# A Minibinder on the Helical Surface of RicR

Our starting design was an 86-residue minibinder that laid its second and third helices against a helical stretch of RicR, the copper-sensing transcriptional repressor of Mycobacterium tuberculosis. Every structure and binding outcome here was predicted by computation, and none was measured.

The target sequence: TAAHGYTQQKDNYAKRLRRVEGQVRGIARMIEEDKYCIDVLTQISAVTSALRSVALNLLDEHLSHCVTRAVAEGGPGADGKLAEASAAIARLVRS

The starting binder: MSIIEKLKELRKRVMEFAEEVAEEGEDPTLQELVSLAKQIIMVLDLVKESKNEKLKKNVHELMKQLLKELKEKFEAYKEAQAAAAQ

Here is the predicted structure of the unmutated complex.
Amino acid sequence: TAAHGYTQQKDNYAKRLRRVEGQVRGIARMIEEDKYCIDVLTQISAVTSALRSVALNLLDEHLSHCVTRAVAEGGPGADGKLAEASAAIARLVRS
Amino acid sequence: MSIIEKLKELRKRVMEFAEEVAEEGEDPTLQELVSLAKQIIMVLDLVKESKNEKLKKNVHELMKQLLKELKEKFEAYKEAQAAAAQ
Repeated sequence: TAAHGYTQQKDNYAKRLRRVEGQVRGIARMIEEDKYCIDVLTQISAVTSALRSVALNLLDEHLSHCVTRAVAEGGPGADGKLAEASAAIARLVRS
Repeated sequence: MSIIEKLKELRKRVMEFAEEVAEEGEDPTLQELVSLAKQIIMVLDLVKESKNEKLKKNVHELMKQLLKELKEKFEAYKEAQAAAAQ
């Protein structure tokens, strides 16, 4: 159970984040090479979008887990996780 | 109006907003707004099933505020697009 989907999803997230890490290093090199400011800003925007995409996917997975747990168990445990998910959405909207 | 009815009404408003944003286009900014709207909808669907009245009221208020904030971001996007077209 834990070895399927869950393991592959973690590997996918890690690969995406390593790609972002490389992109950030590339931006640093652009600055060192005196690249045009607007081109640097464009790359920063791309990195920001990539990170937000990962964050949204993580939250989608968390919300899906909350649904599964609420159906199976109900009660105060599900309420706590729902409150956490609500706050996470707010953070993404406001960031 | 009962808290359940308020949650259902807000869900409809968020869905209508998501549809409006999707009609505007599919660039990353718009896709993010739609994704956040869909997450709000999922939370609204979950919380209306809770027996915790305080939680339902708190979540309704927060999601209502977030819809307002998403609408503001959408208007800013449209203003920026109009300015770029000048």

Along binder helix 2, Glu32 formed a salt bridge with target Arg52, while Leu36, Gln39, Met42 and Leu46 covered a hydrophobic strip made of the target's Leu56, Leu59, Leu63, Val67, Leu82, Ile89 and Val93. Gln39 also hydrogen-bonded to the backbone of target Leu56, and Ser50, in the following loop, to target Asp79.

Binder helix 3 ran back from target Asp79 past Ser86, Ala90 and Val93, and its Glu69 paired with target Arg94. Each mutant was made from, and compared with, the best design so far, which we will call the parent.

## 1. L55T

L55T, when placed in the parent, shifted predicted binding unfavorably. Leu55, early in binder helix 3, had rested against target Asp79, and the smaller, polar threonine did the same. Farther off, binder Gln39 lost its backbone hydrogen bond, but the local contacts offered no clear explanation. The starting design remained the parent.

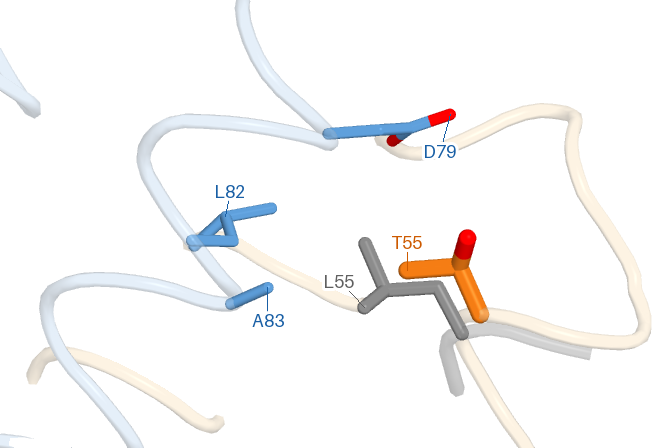
L55T beside target Asp79, Leu82 and Ala83, with the old side chain gray, the new one orange and target residues blue. Only one of the repeated predictions is pictured each time, with dashes for its possible hydrogen bonds; the description keeps to bonds found in a majority of the models.

## 2. L62T+L66S

For L62T+L66S, the computation gave tighter binding. These two helix 3 leucines had together covered target Ser86, Ile89, Ala90 and Val93, a surface their replacements only grazed. Binder Met63 gained contact with target Ile89, and Leu55 with target Ala83, although Glu69 lost its salt bridge.

Removing bulk may have let the helix settle differently, but we cannot credit either mutation alone. This mutant became the parent.

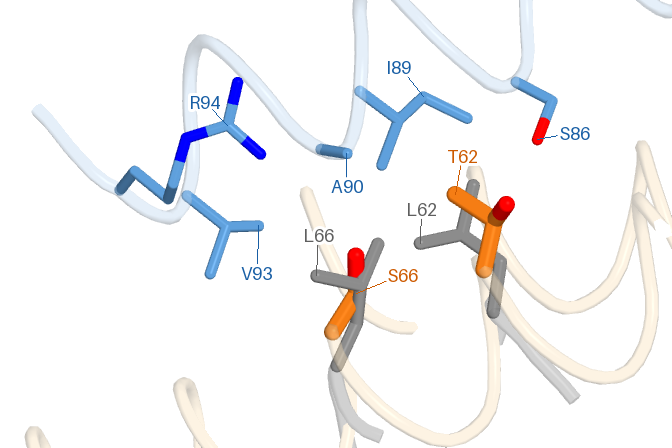
L62T+L66S with target Ser86, Ile89, Ala90, Val93 and Arg94.

## 3. L55T

The prediction for L55T, now in the new parent, rated its effect as strongly favorable. Leucine had touched target Asp79 and Ala83, whereas threonine touched Asp79 and Leu82. Nearby, binder Glu49 reached target Val71, Asn52 reached target Asp79, and Leu46 traded target Leu82 for Thr68.

So the same mutation had opposite effects in two backgrounds. Perhaps a shorter side chain could draw this end of the binder closer only once positions 62 and 66 had been trimmed. Thr55 was carried forward.

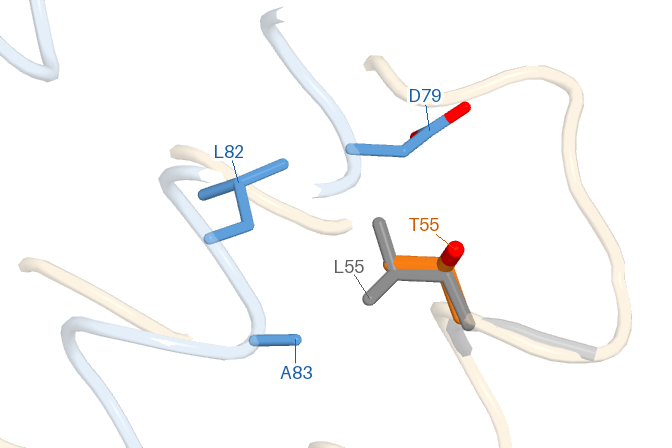
L55T with target Asp79, Leu82 and Ala83.

## 4. V43N+L70V

Looking at V43N+L70V, the modelled verdict was unfavorable. Val43, on binder helix 2, had sat against target Leu63 and Ile89. Asparagine kept Ile89 and hydrogen-bonded to target Ser86, but let go of Leu63. On helix 3, position 70 still met target Val93.

A new hydrogen bond may not repay the cost of stripping water from an amide among hydrophobic neighbors, though the shorter Val70 could also have contributed. Neither mutation was kept.

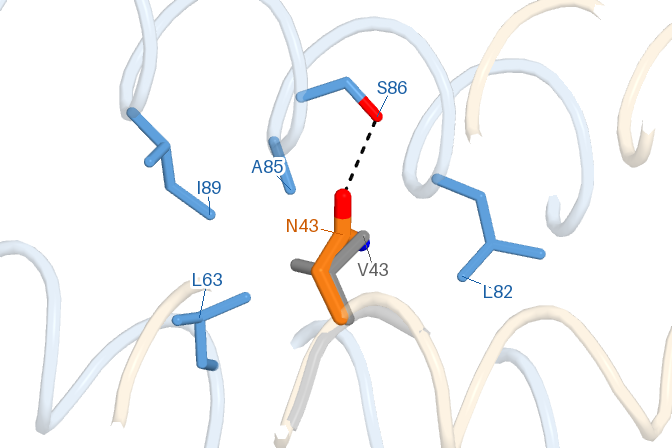
V43N among target Leu63, Leu82, Ala85, Ser86 and Ile89.

## 5. Q31K+E49Q

What Q31K+E49Q produced was essentially unaltered predicted binding. On binder helix 2, position 31 had no lasting target contact before or after, and position 49 leaned on target Val71 either way. Glutamate and glutamine are similar in shape, so that contact probably did not depend on charge. The parent stayed.

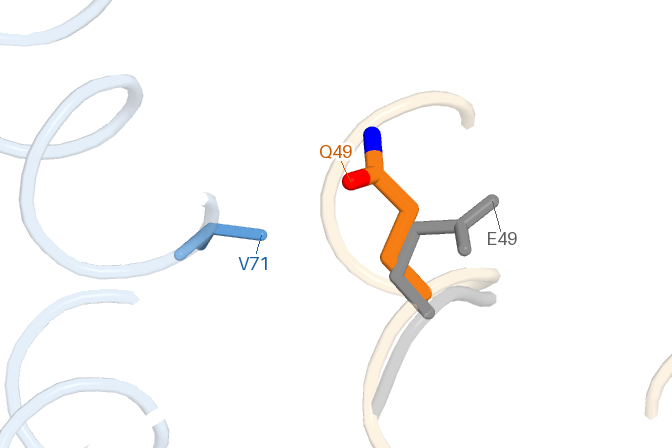
E49Q next to target Val71.

## 6. L36A+T55L+S66A

Introduced into the parent, L36A+T55L+S66A shifted computed binding sharply for the worse. Binder Leu36 had spanned target Leu56, Leu92 and Val93, while alanine scarcely reached Val93. With leucine back at 55, the neighboring contacts gained in mutant 3 disappeared. Position 66 remained only lightly engaged.

Losing a hydrophobic anchor and undoing an earlier gain both plausibly hurt, in unknown shares. The mutant was dropped.

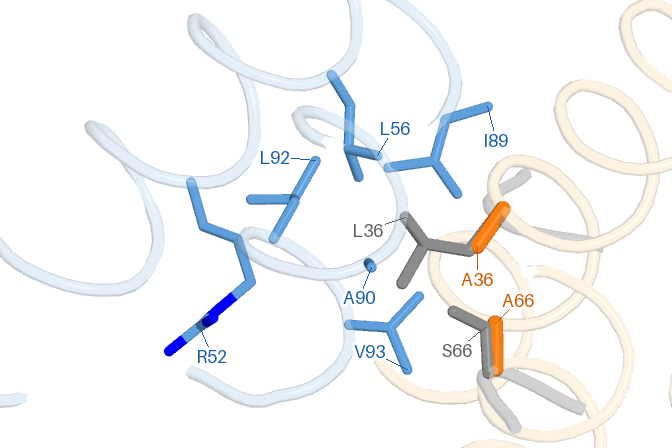
L36A+S66A with target Arg52, Leu56, Ile89, Ala90, Leu92 and Val93.

## 7. S35F+N52Y

The computed result for S35F+N52Y was weaker binding. Ser35, on binder helix 2, had just brushed target Leu56, and phenylalanine lay against both Leu56 and Asp60. In the loop, Tyr52 kept the contact with target Asp79.

Meanwhile, binder Leu36 lost target Leu92, and Gln39 exchanged target Leu59 and the Leu56 backbone for Asp60. The ring at 35 may have gained its contacts at its neighbors' expense, although the tyrosine's part is unresolved. The parent was retained.

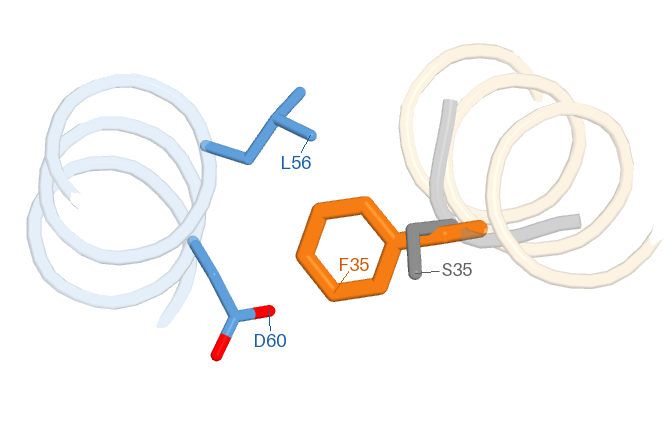
S35F beside target Leu56 and Asp60.

## 8. Q39L+S66V+Q81E

For Q39L+S66V+Q81E, the predicted effect came out about null. Leu39 gave up glutamine's hydrogen bond to the target backbone, kept target Leu59, Leu63 and Ile89, and added Asp60. Val66 pressed more fully against target Ala90 and Val93, while binder position 81, late in helix 3, stayed out of the interface.

Binder Lys38 gained a salt bridge with target Asp60, but Val59 and Thr62 of the binder left target Ser86. Gains and losses may have cancelled, and nothing was carried forward.

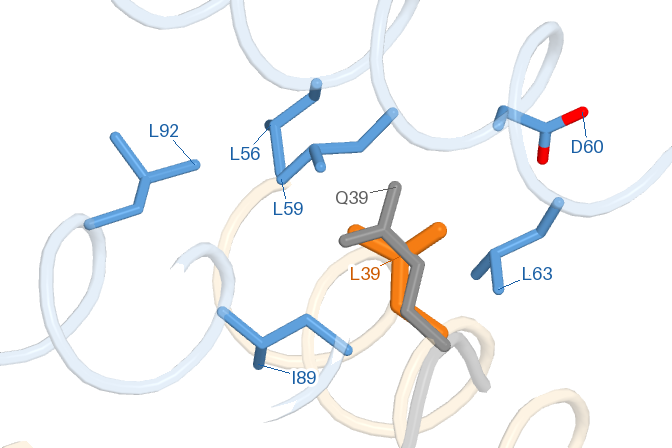
Q39L among target Leu56, Leu59, Asp60, Leu63, Ile89 and Leu92.

## 9. E32I

On E32I, the predicted binding verdict was unfavorable. Isoleucine touched target Arg52 and Leu56, just as glutamate had, but could not form the salt bridge with Arg52. Binder Lys73 also lost a hydrogen bond to the backbone of target Ser95. This single mutation suggested that the charge at 32 mattered beyond simply filling space. Glu32 stayed.

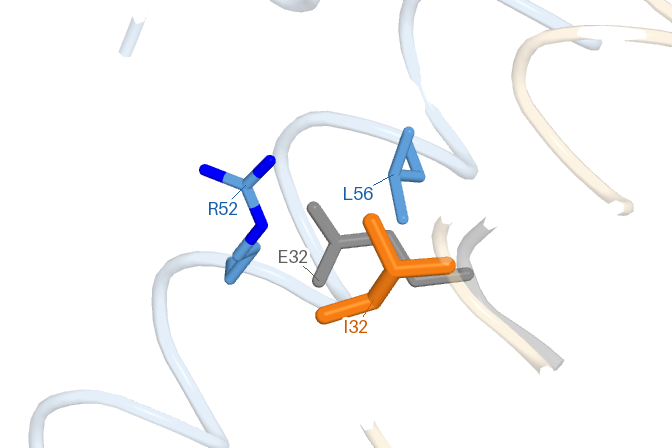
E32I with target Arg52 and Leu56.

## 10. E69L

What E69L yielded in the model was much the same binding. In this parent, Glu69 only skimmed target Val93 and Arg94, so there was no longer a salt bridge to lose. Leucine made firmer contact with Val93, apparently too little to matter, and was not kept.

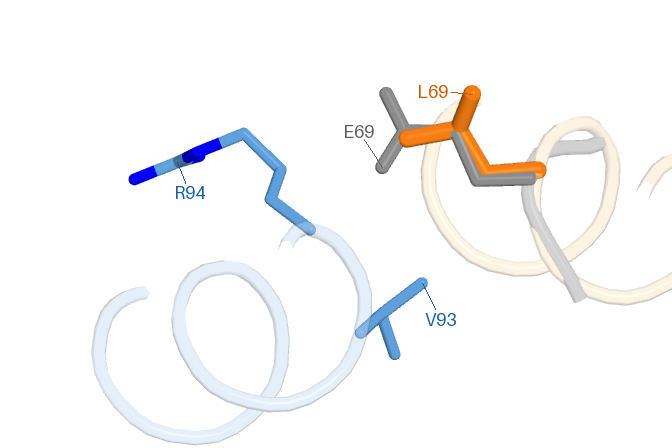
E69L near target Val93 and Arg94.

## 11. K51P

K51P, placed in the parent, left expected binding about where it was. Neither residue at this loop position held on to the target, and the loop seemed to tolerate proline's restricted backbone. Hydrogen bonds appeared from binder Gln39 to target Asp60 and from binder Thr55 to target Asp79, without evident benefit. The parent was unchanged.

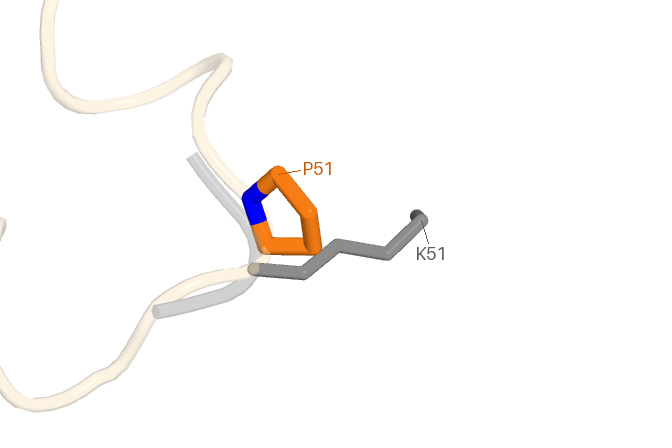
K51P, with no target residue near enough to be drawn.

## 12. L46N+T55K+K73Y

Computation gave far weaker binding for L46N+T55K+K73Y. At one end of the interface, binder Leu46 had covered target Val67, Thr68 and Val71, and Thr55 had met target Asp79 and Leu82. At the other, Lys73 had hydrogen-bonded to the target backbone at Val93 and Ser95.

The mutant could not be placed reliably on the target, so its contacts are unknown. Disturbing both ends at once may have been too much, and it was discarded.

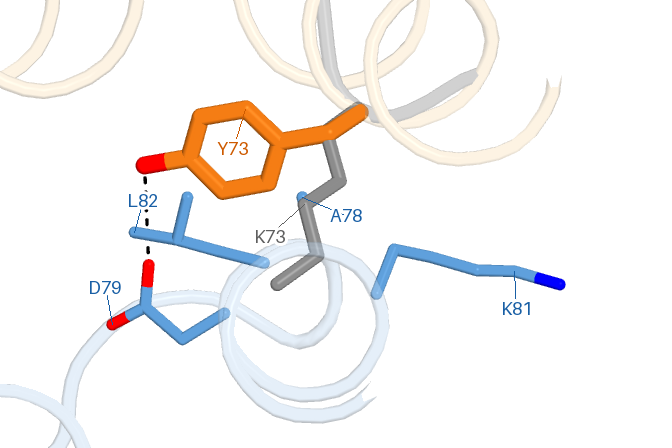
K73Y, with the old binder laid onto the new pose, and target Ala78, Asp79, Lys81 and Leu82.

## 13. E32Q+V43Y+K73S

The prediction for E32Q+V43Y+K73S marked its effect as strongly unfavorable. These mutations removed the charge that paired with target Arg52, put a large ring where valine had met target Leu63 and Ile89, and shortened the side chain that reached the end of the target chain.

Again no trustworthy arrangement emerged, so crowding and lost polar contacts remain possibilities we cannot separate. The parent stood.

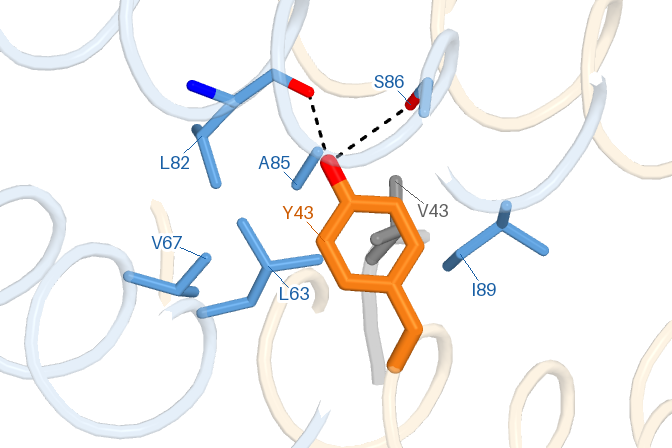
V43Y with target Leu63, Val67, Leu82, Ala85, Ser86 and Ile89.

## 14. L30N+Q39L+V43L

Turning to L30N+Q39L+V43L, the computed verdict was favorable. All three lay on binder helix 2, where position 30 made no stable target contact either way. Leu39 nestled against target Leu59, Asp60, Leu63 and Ile89. Where Val43 had touched target Leu63 and Ile89, the longer leucine reached Leu82, Ala85, Ser86 and Ile89.

The two leucines probably filled this largely hydrophobic surface more completely. Q39L had also appeared in a neutral mutant, but with different partners, so that comparison did not isolate V43L. All three mutations were kept.

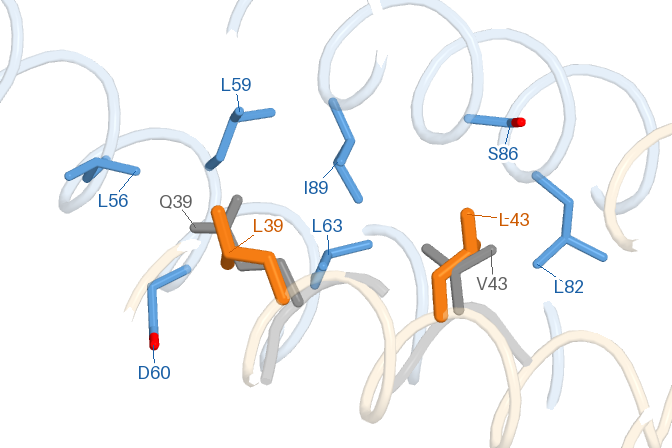
Q39L+V43L among target Leu56, Leu59, Asp60, Leu63, Leu82, Ser86 and Ile89.

## What RicR asks of a binder

Mutant 14 was the best design overall. It carried L30N+Q39L+V43L+L55T+L62T+L66S and was predicted to bind far better than the start, through a confidently modelled interface.

Its sequence: MSIIEKLKELRKRVMEFAEEVAEEGEDPTNQELVSLAKLIIMLLDLVKESKNEKTKKNVHETMKQSLKELKEKFEAYKEAQAAAAQ

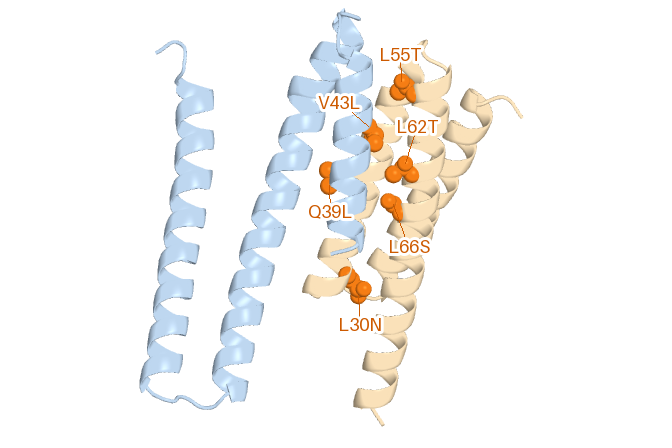
The whole final complex, with the target pale blue, the binder pale orange and side chains that differ from the start as orange spheres.

The predictions favored a hydrophobic ridge on binder helix 2, with Leu36, Leu39, Met42, Leu43 and Leu46 lying against the target's aliphatic side chains. Polar contacts bordered it: binder Glu32 to target Arg52, Ser50 to target Asp79, and Lys73 to the target's terminal backbone. On helix 3, Met63 and Leu70 supplied further hydrophobic contact, but small residues were preferred at 62 and 66 as a pair, and threonine at 55 only in their company. Binder positions 31, 49, 51 and 69 tolerated the changes tried.

The predictions argued against replacing the acid at binder position 32 with a hydrophobic residue. With less certainty, because those mutations came in groups, they also argued against shrinking Leu36, replacing Lys73, adding aromatic bulk at 35 or 43, and putting a polar amide into the ridge at 43 or 46.